# Fitting an antibody Fv to a Lysobacter DUF1877 family protein

The site on this DUF1877 family protein from Lysobacter posed a mixed chemical problem: its helices displayed aromatic rings and small nonpolar side chains alongside charged ones. A binder had to cover the greasy surface while compensating any polar group it took out of water.

Target sequence: MDIAGNDAFADFDWSPRVLYWSLYAMNEADLAAVVEQAFGGAELLNADYPDGTPPHRVYSEIAMHQRDTVKKIATELSRLPIASMTKTRAWVRAAHPDRELPDDFPAYIRRHASALVKFYAAASESDQVVITWWD

Starting Fv: VH: EVQLVQSGAEVKKPGESLKISCKGSGYSFTRHYIGWVRQMPGKGLEWMGIINSDNSDTRYSPSFQGQVTISADKSISTAYLQWSSLKASDTAMYYCARAMSFFGEYIFDIWGQGTMVTVSS VL: DIQMTQSPSTLSASVGDRVTITCRASQSIGNDLAWYQQRPGKAPKLLIYKASLLQSGVPSRFSGSGSGTEFTLTISSLQPDDFATYYCQHTYRRSRLTTFGQGTKVEIK

The predicted pose of the binder on its target:
């Protein structure tokens, strides 16, 4: 899962699901939904992906958030309870049994949650759109 | 308190139109999806479709595509299920439910009380 | 489409019994499975999601297990409020669709 602004790019690896389920475990369903929104632009940009693509399959959904939506997301993300999220390893592991979580789960949460907050804050301050896509 | 409150029971005749409602409260309505589920008398649960309550993007079960319309009015935190021409076979209980749709997972964690729709001559 | 098949369709049990309900998916769905309880005349209630995680407020006598195509819901000691119909549901994200199993009715013996 990747997001990009006008002059910035961030690779969040598998962290979108980790952040989501961490928040859900804490009964933060509304904030979990904001994290989902942050990684799925409201306006699809490649709905008519060309049929002439090389034999590799391309499942990438490329989408965009408008400036007003970016500002709303940035405001909500500033409220992420990152310290408490670092304590949800066991629950997130149970939700994602097919994925090895990093040895230092608190550091992983801090790194990716902070990166998401900073990315949207910068995009909001610069009045930018945000582009989201799957690898 | 998080809840979904549905409109009251309906008794209709075949061929009539109907629009039933589902109002969410106690949570951020536009942050979540709303799904609709049919239960015919004495039968199981059947997923009908789901709507993104923010942008009205809608997805239907193949069995219900073209049979009903799902819509939402985010200004009043309300989703709708609508028939243009009811059939006797539409007699059923209809539930709305809040869905968590993170990366396409539809987990229905809050349910409305149901709306009984009876369609008879 | 992914078909969800429950067994048994009906079972009779007494208070205190251990009850096991099985759900089979027509293809692998990982752990993208939820269980719901519906008491007579009431709306469904989420019990378990991601095959094994208890929803908030659900008693610990309920447990879920399985992955891939085979899943079970277990009630370790049946209580009077547990006489209900139980539904599994696949939540498999790649299908972009969802289906319920046909239900399992747990009746008083």

Every structure and binding verdict here was predicted by modelling, not measured. Binder residues are marked VH or VL, unmarked residues belong to the target, and numbering runs sequentially along each chain. Each step was made on the baseline, the best design up to that point.

## Step 1: VH Phe102→Met + VH Ile107→Leu + VH Asp109→Gly + VL Leu53→Phe

VH Phe102 lay against Pro16, Arg17, Tyr20 and Glu36, and VH Ile107 against Trp21. VH Asp109 hydrogen-bonded to Tyr24, while VL Leu53 covered Trp91, Ala94 and Ala95.

Compared with the baseline, these swaps produced looser predicted binding and were dropped. No reliable pose emerged, and the loss could not be assigned to any single swap.

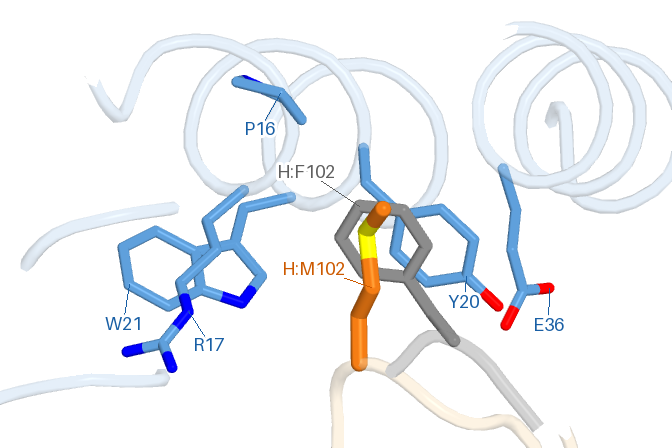
VH Phe102→Met near Pro16, Arg17, Tyr20 and Glu36, with the old side chain gray, the new one orange and target residues blue. Only one of the repeated predictions is pictured each time, with dashes for its possible hydrogen bonds; the discussion ignores those that don't recur across predictions.

## Step 2: VH Ser28→Ala + VH Ser101→Asp + VH Phe102→Met + VH Glu105→Tyr

VH Ser28 bonded to Asp30 through its backbone, VH Ser101 grazed Tyr20 and Glu36 beside VH Phe102, and VH Glu105 formed a salt bridge with Arg17.

The variant's modelled grip was looser than before, and the baseline stood. Its placement was uncertain, but losing a salt bridge and adding a carboxylate near Glu36 were plausible costs.

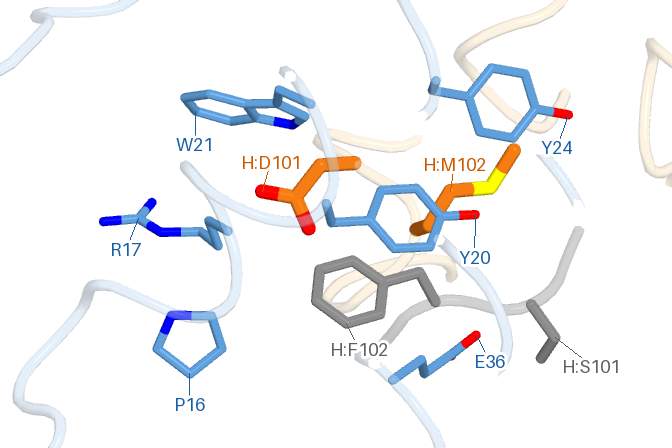
VH Phe102→Met and VH Ser101→Asp near Arg17, Tyr20 and Glu36.

## Step 3: VL Lys50→Arg + VL Leu53→Ile

In CDR-L2, VL Lys50 rested on Trp21 and Ala95, close to the like charge of Arg17. VL Leu53 met Trp91, Ala94 and Ala95.

Predicted affinity came out behind the baseline, so neither swap was kept. No dependable structure explained why. Both swaps preserved chemical class, suggesting that shape mattered here.

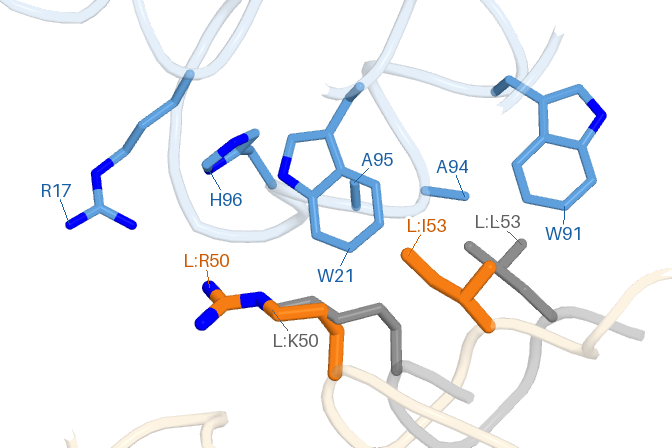
VL Lys50→Arg and VL Leu53→Ile near Arg17, Trp21, Trp91 and Ala95.

## Step 4: VH Ser28→Thr + VH Ile107→Tyr

VH Ser28, in CDR-H1, contacted Asp30, and VH Ile107, in CDR-H3, leaned on Trp21.

The computed effect on binding was unfavorable, and the pair was discarded. The complex could not be modelled confidently. Either threonine's extra methyl or tyrosine's hydroxyl-tipped ring might have fitted poorly.

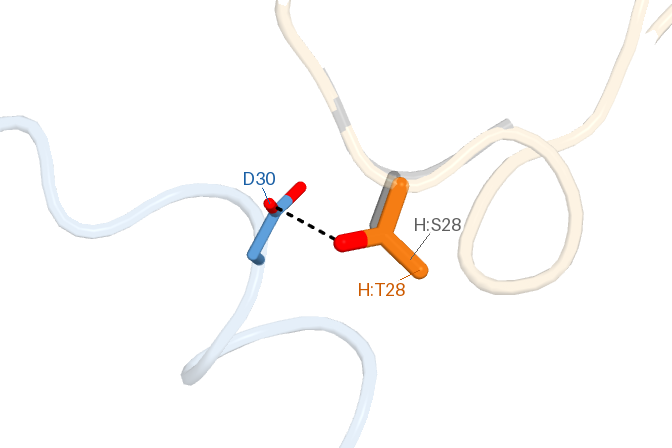
VH Ser28→Thr beside Asp30.

## Step 5: VH Ile107→Phe

The branched side chain of VH Ile107 touched only Trp21.

The variant was predicted to bind far more strongly and became the baseline. VH Phe107 reached both Trp21 and Tyr24. Nearby, the VH Ser101 backbone gained a hydrogen bond to Tyr20, while VH Phe102 left Pro16. A flat, nonpolar ring probably bridged the target's aromatics better than isoleucine could. Tyrosine had offered a ring too, so its hydroxyl or the accompanying swap may have undone step 4.

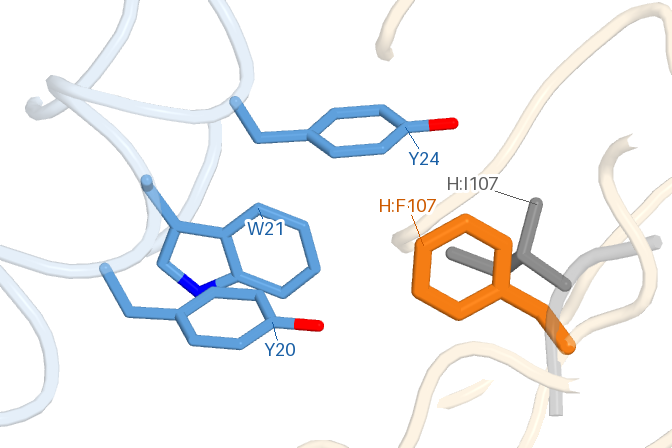
VH Ile107→Phe with Tyr20, Trp21 and Tyr24.

## Step 6: VH Tyr27→Arg + VH Phe102→Ile

VH Tyr27 only brushed Asp30, and VH Phe102 now lay on Arg17, Tyr20 and Trp21.

Together the swaps gave looser modelled binding than the baseline and were set aside. VH Arg27 found no lasting partner, and VH Ile102 traded Trp21 for Glu36. Among other shifts, VH Arg98 gained a salt bridge to Asp30, but VH Ser28 lost its backbone bond there and VH His32 left Ala29. The missing ring or a disturbed CDR-H1 may have outweighed the gains.

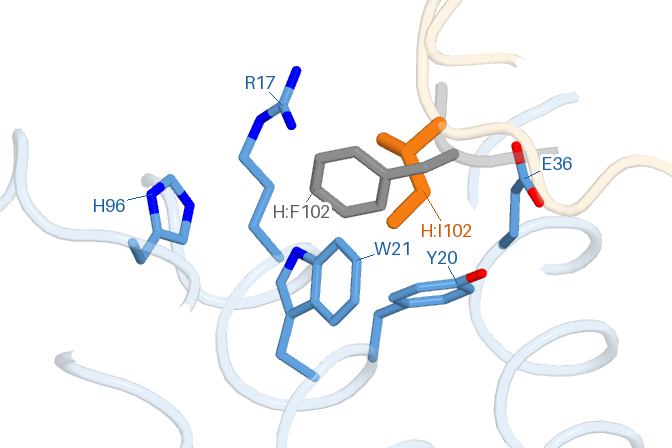
VH Phe102→Ile among Arg17, Tyr20, Trp21 and Glu36.

## Step 7: VH Met100→Asp + VH Ser101→Ile + VL Leu54→His + VL Tyr92→Leu

VH Met100 sat against Tyr24 and Ala29, and VH Ser101 hydrogen-bonded to Tyr20 and Glu36. VL Leu54 skimmed Trp91, while VL Tyr92 had no regular partner.

Expected affinity fell far behind the baseline, and nothing was retained. No trustworthy pose remained. Putting a charge on a nonpolar patch and removing the hydroxyl that served Glu36 were likely penalties.

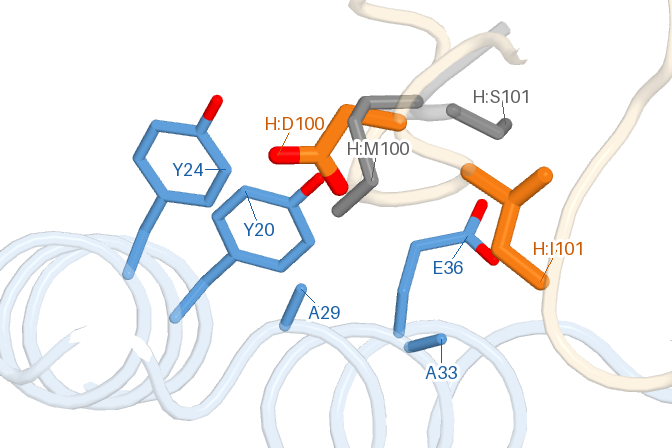
VH Met100→Asp and VH Ser101→Ile, overlaid on the earlier pose near Tyr20, Tyr24, Ala29 and Glu36.

## Step 8: VH Asp54→Arg

VH Asp54, in CDR-H2, made no persistent contact with the target.

The prediction for this charge reversal was strongly unfavorable, so aspartate stayed. The variant could not be placed reliably, and the contacts did not explain the loss. An effect on loop shape or longer-range electrostatics was possible.

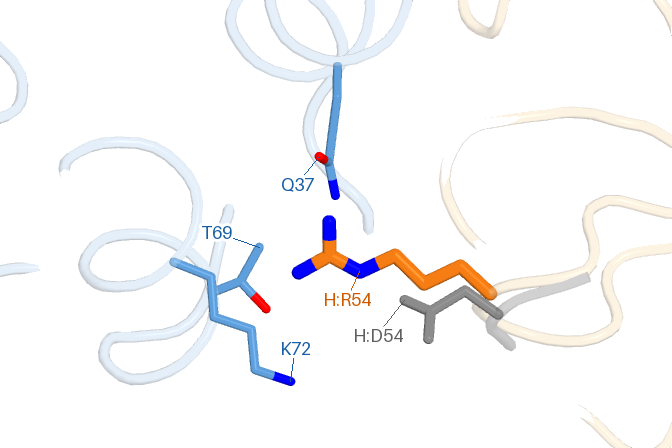
VH Asp54→Arg, overlaid on the earlier pose with Gln37, Thr69 and Lys72.

## Step 9: VL Asn31→Tyr + VL Ser95→Asp

VL Asn31 hydrogen-bonded to the Ala95 backbone and touched Pro97. VL Ser95 had no stable contact.

The variant was predicted to bind about as strongly as the baseline, which was kept. VL Tyr31 lay against Pro97 and Asp98, VL Asp95 remained unengaged, and VH Phe103 picked up Met1. New packing may have roughly repaid the lost hydrogen bond.

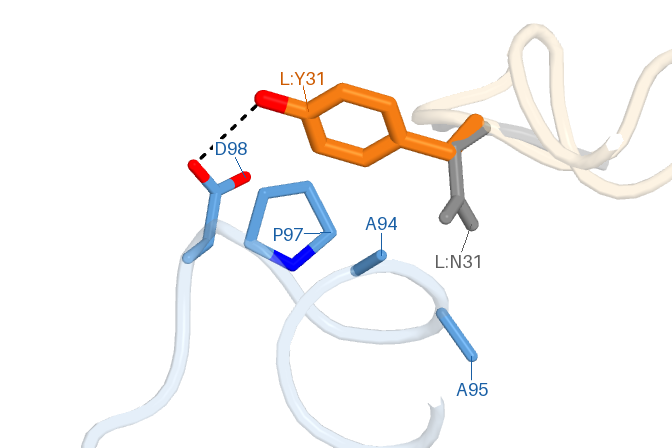
VL Asn31→Tyr beside Ala95, Pro97 and Asp98.

## Step 10: VH Asp109→Phe + VL Asn31→Asp

Both original residues made hydrogen bonds, VH Asp109 to Tyr24 and VL Asn31 to the Ala95 backbone.

The pair produced far looser computed binding than the baseline and was rejected. Although the pose was uncertain, both bonds were probably at risk: phenylalanine has no polar group, and aspartate cannot donate to a backbone carbonyl as asparagine can.

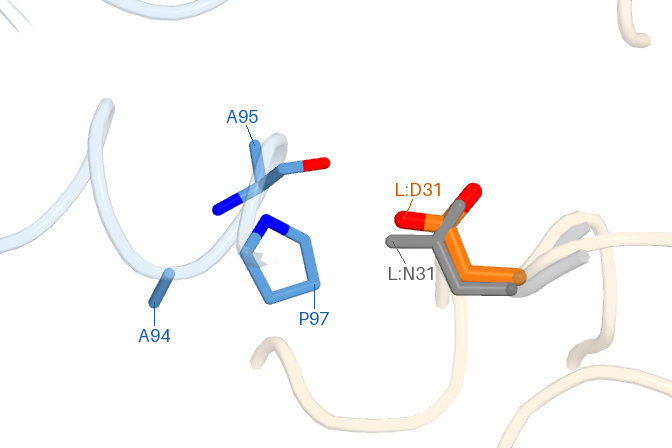
VL Asn31→Asp, overlaid on the earlier pose near Ala94, Ala95 and Pro97.

## Step 11: VH Arg31→Tyr + VH Asp57→Lys

VH Arg31, in CDR-H1, rested on Val34, whereas VH Asp57 had no consistent partner.

The predicted grip was tighter than before, and both swaps entered the baseline. VH Tyr31 spread across Asp30, Val34 and Glu76, hydrogen-bonding to Glu76 and, through its backbone, to Gln37. VH Ser28 added a bond to Asp30. Since VH Lys57 made no lasting contact, tyrosine's ring and hydroxyl offered the readier explanation, but the swaps were never separated.

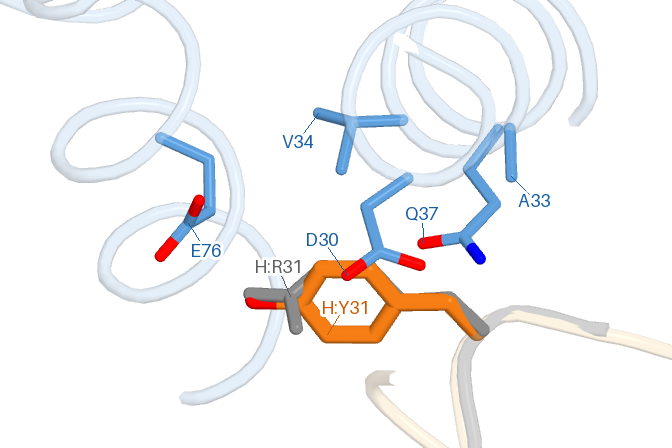
VH Arg31→Tyr with Asp30, Val34, Gln37 and Glu76.

## Step 12: VH Tyr33→His + VH Phe102→Trp + VL Tyr92→Asp + VL Ser95→Thr

Of these residues, only VH Phe102 steadily touched the target, at Arg17, Tyr20 and Trp21.

Modelled affinity came out ahead, and all four swaps were carried forward. VH Trp102 covered Pro16, Arg17, Tyr20 and Glu36. VH His33 met Leu45 and VL Thr95 met Pro54, while VL Asp92 stayed unengaged. VH Phe103 added Gly41 and Leu44, and VL Arg96 bonded to the Leu44 backbone, though VH Tyr31 lost its bond to Gln37. The wider footprint probably helped, with credit belonging to the set.

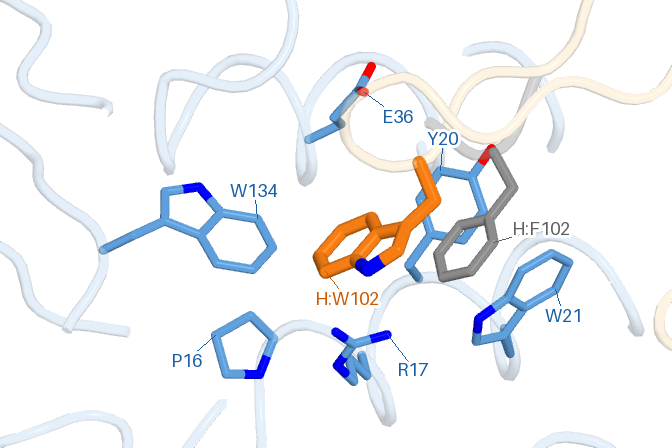
VH Phe102→Trp among Pro16, Arg17, Tyr20 and Glu36.

## Step 13: VH Arg98→Gln

VH Arg98, at the base of CDR-H3, made only glancing contact with Ala29.

The variant was expected to bind far less strongly than the baseline, so arginine stayed. No convincing pose was found, and so faint a contact hardly explained the loss. Arginine here often braces CDR-H3 in antibodies, so its role may have been structural.

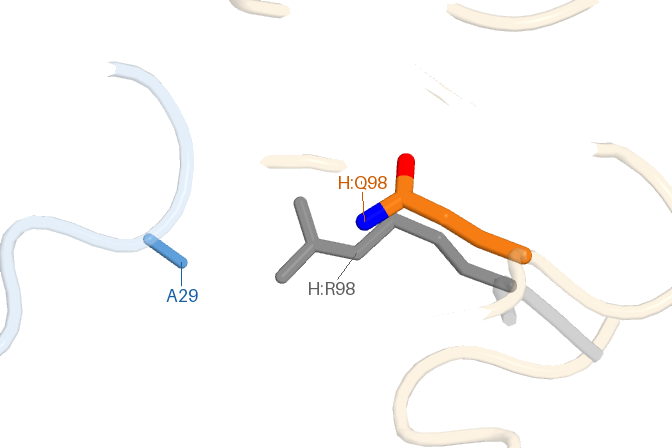
VH Arg98→Gln near Ala29.

## Step 14: VH Thr58→Arg + VH Tyr106→Ala + VH Phe107→Ser + VH Asp109→Trp

The VH Thr58 backbone bonded to Asn46, and VH Tyr106 lay on Leu45. VH Phe107 spanned Trp21 and Tyr24, and VH Asp109 touched and hydrogen-bonded to Tyr24.

The computed verdict on binding was heavily unfavorable, and the baseline held. The arrangement was unresolved, but stripping rings from nonpolar surface and crowding Tyr24 with tryptophan could each have contributed.

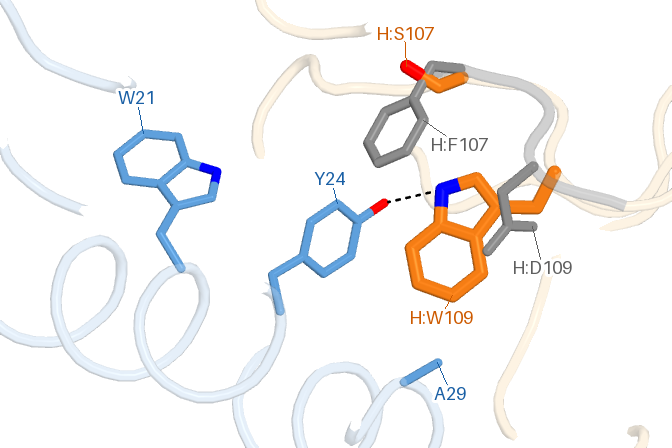
VH Asp109→Trp and VH Phe107→Ser near Trp21, Tyr24 and Ala29.

## Step 15: VH Asp109→Ile

VH Asp109, hydrogen-bonded to Tyr24, was this time replaced alone.

The variant was predicted to bind much less strongly than the baseline and was dropped. It had no dependable pose, but the cost could now be tied to this position. Like the glycine, phenylalanine and tryptophan tried earlier, isoleucine has no side-chain acceptor for the Tyr24 hydroxyl, which plausibly explained the loss.

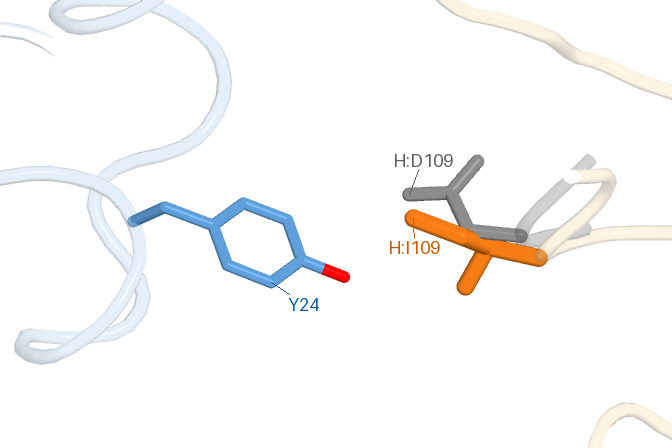
VH Asp109→Ile beside Tyr24.

## The resulting design

The best design came from step 12 and was predicted to bind far better than the start, with a confidently modelled interface. It carried VH Arg31→Tyr + VH Tyr33→His + VH Asp57→Lys + VH Phe102→Trp + VH Ile107→Phe + VL Tyr92→Asp + VL Ser95→Thr.

Final Fv: VH: EVQLVQSGAEVKKPGESLKISCKGSGYSFTYHHIGWVRQMPGKGLEWMGIINSDNSKTRYSPSFQGQVTISADKSISTAYLQWSSLKASDTAMYYCARAMSWFGEYFFDIWGQGTMVTVSS VL: DIQMTQSPSTLSASVGDRVTITCRASQSIGNDLAWYQQRPGKAPKLLIYKASLLQSGVPSRFSGSGSGTEFTLTISSLQPDDFATYYCQHTDRRTRLTTFGQGTKVEIK

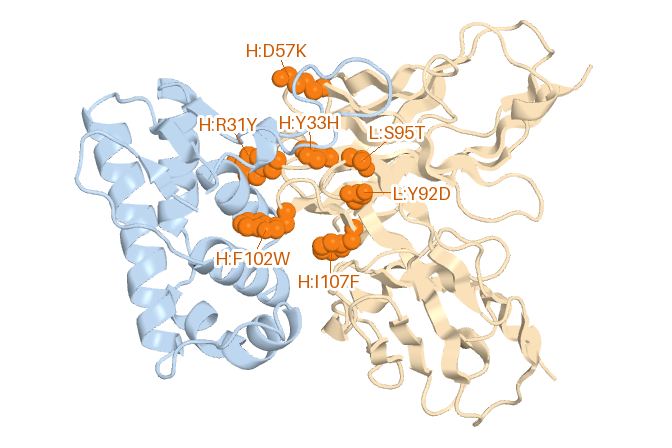
The whole final complex, with the target pale blue, the binder pale orange and side chains that differ from the start as orange spheres.

## What this target wants from a binder

The predictions favored an aromatic CDR-H3 supported by well-placed polar groups. The clearest evidence was for phenylalanine at VH 107, across Trp21 and Tyr24, and aspartate at VH 109, bonded to Tyr24. Combined swaps suggested a large ring at VH 102, a nonpolar side chain at VH 100, serine at VH 101 and tyrosine at VH 31. VH Phe103, never swapped, reached toward Leu44 and Trp134, while VL Tyr49, VL Lys50 and VL Leu53 covered the surface around Trp21 and Ala95.

The predictions argued against replacing VH Asp109 with nonpolar residues and, less directly, against aliphatic residues at VH 102 or acids at VH 100 and VH 101. They also favored keeping VH Asp54 and VH Arg98, whose swaps were costly even though these residues had little or no contact with the target.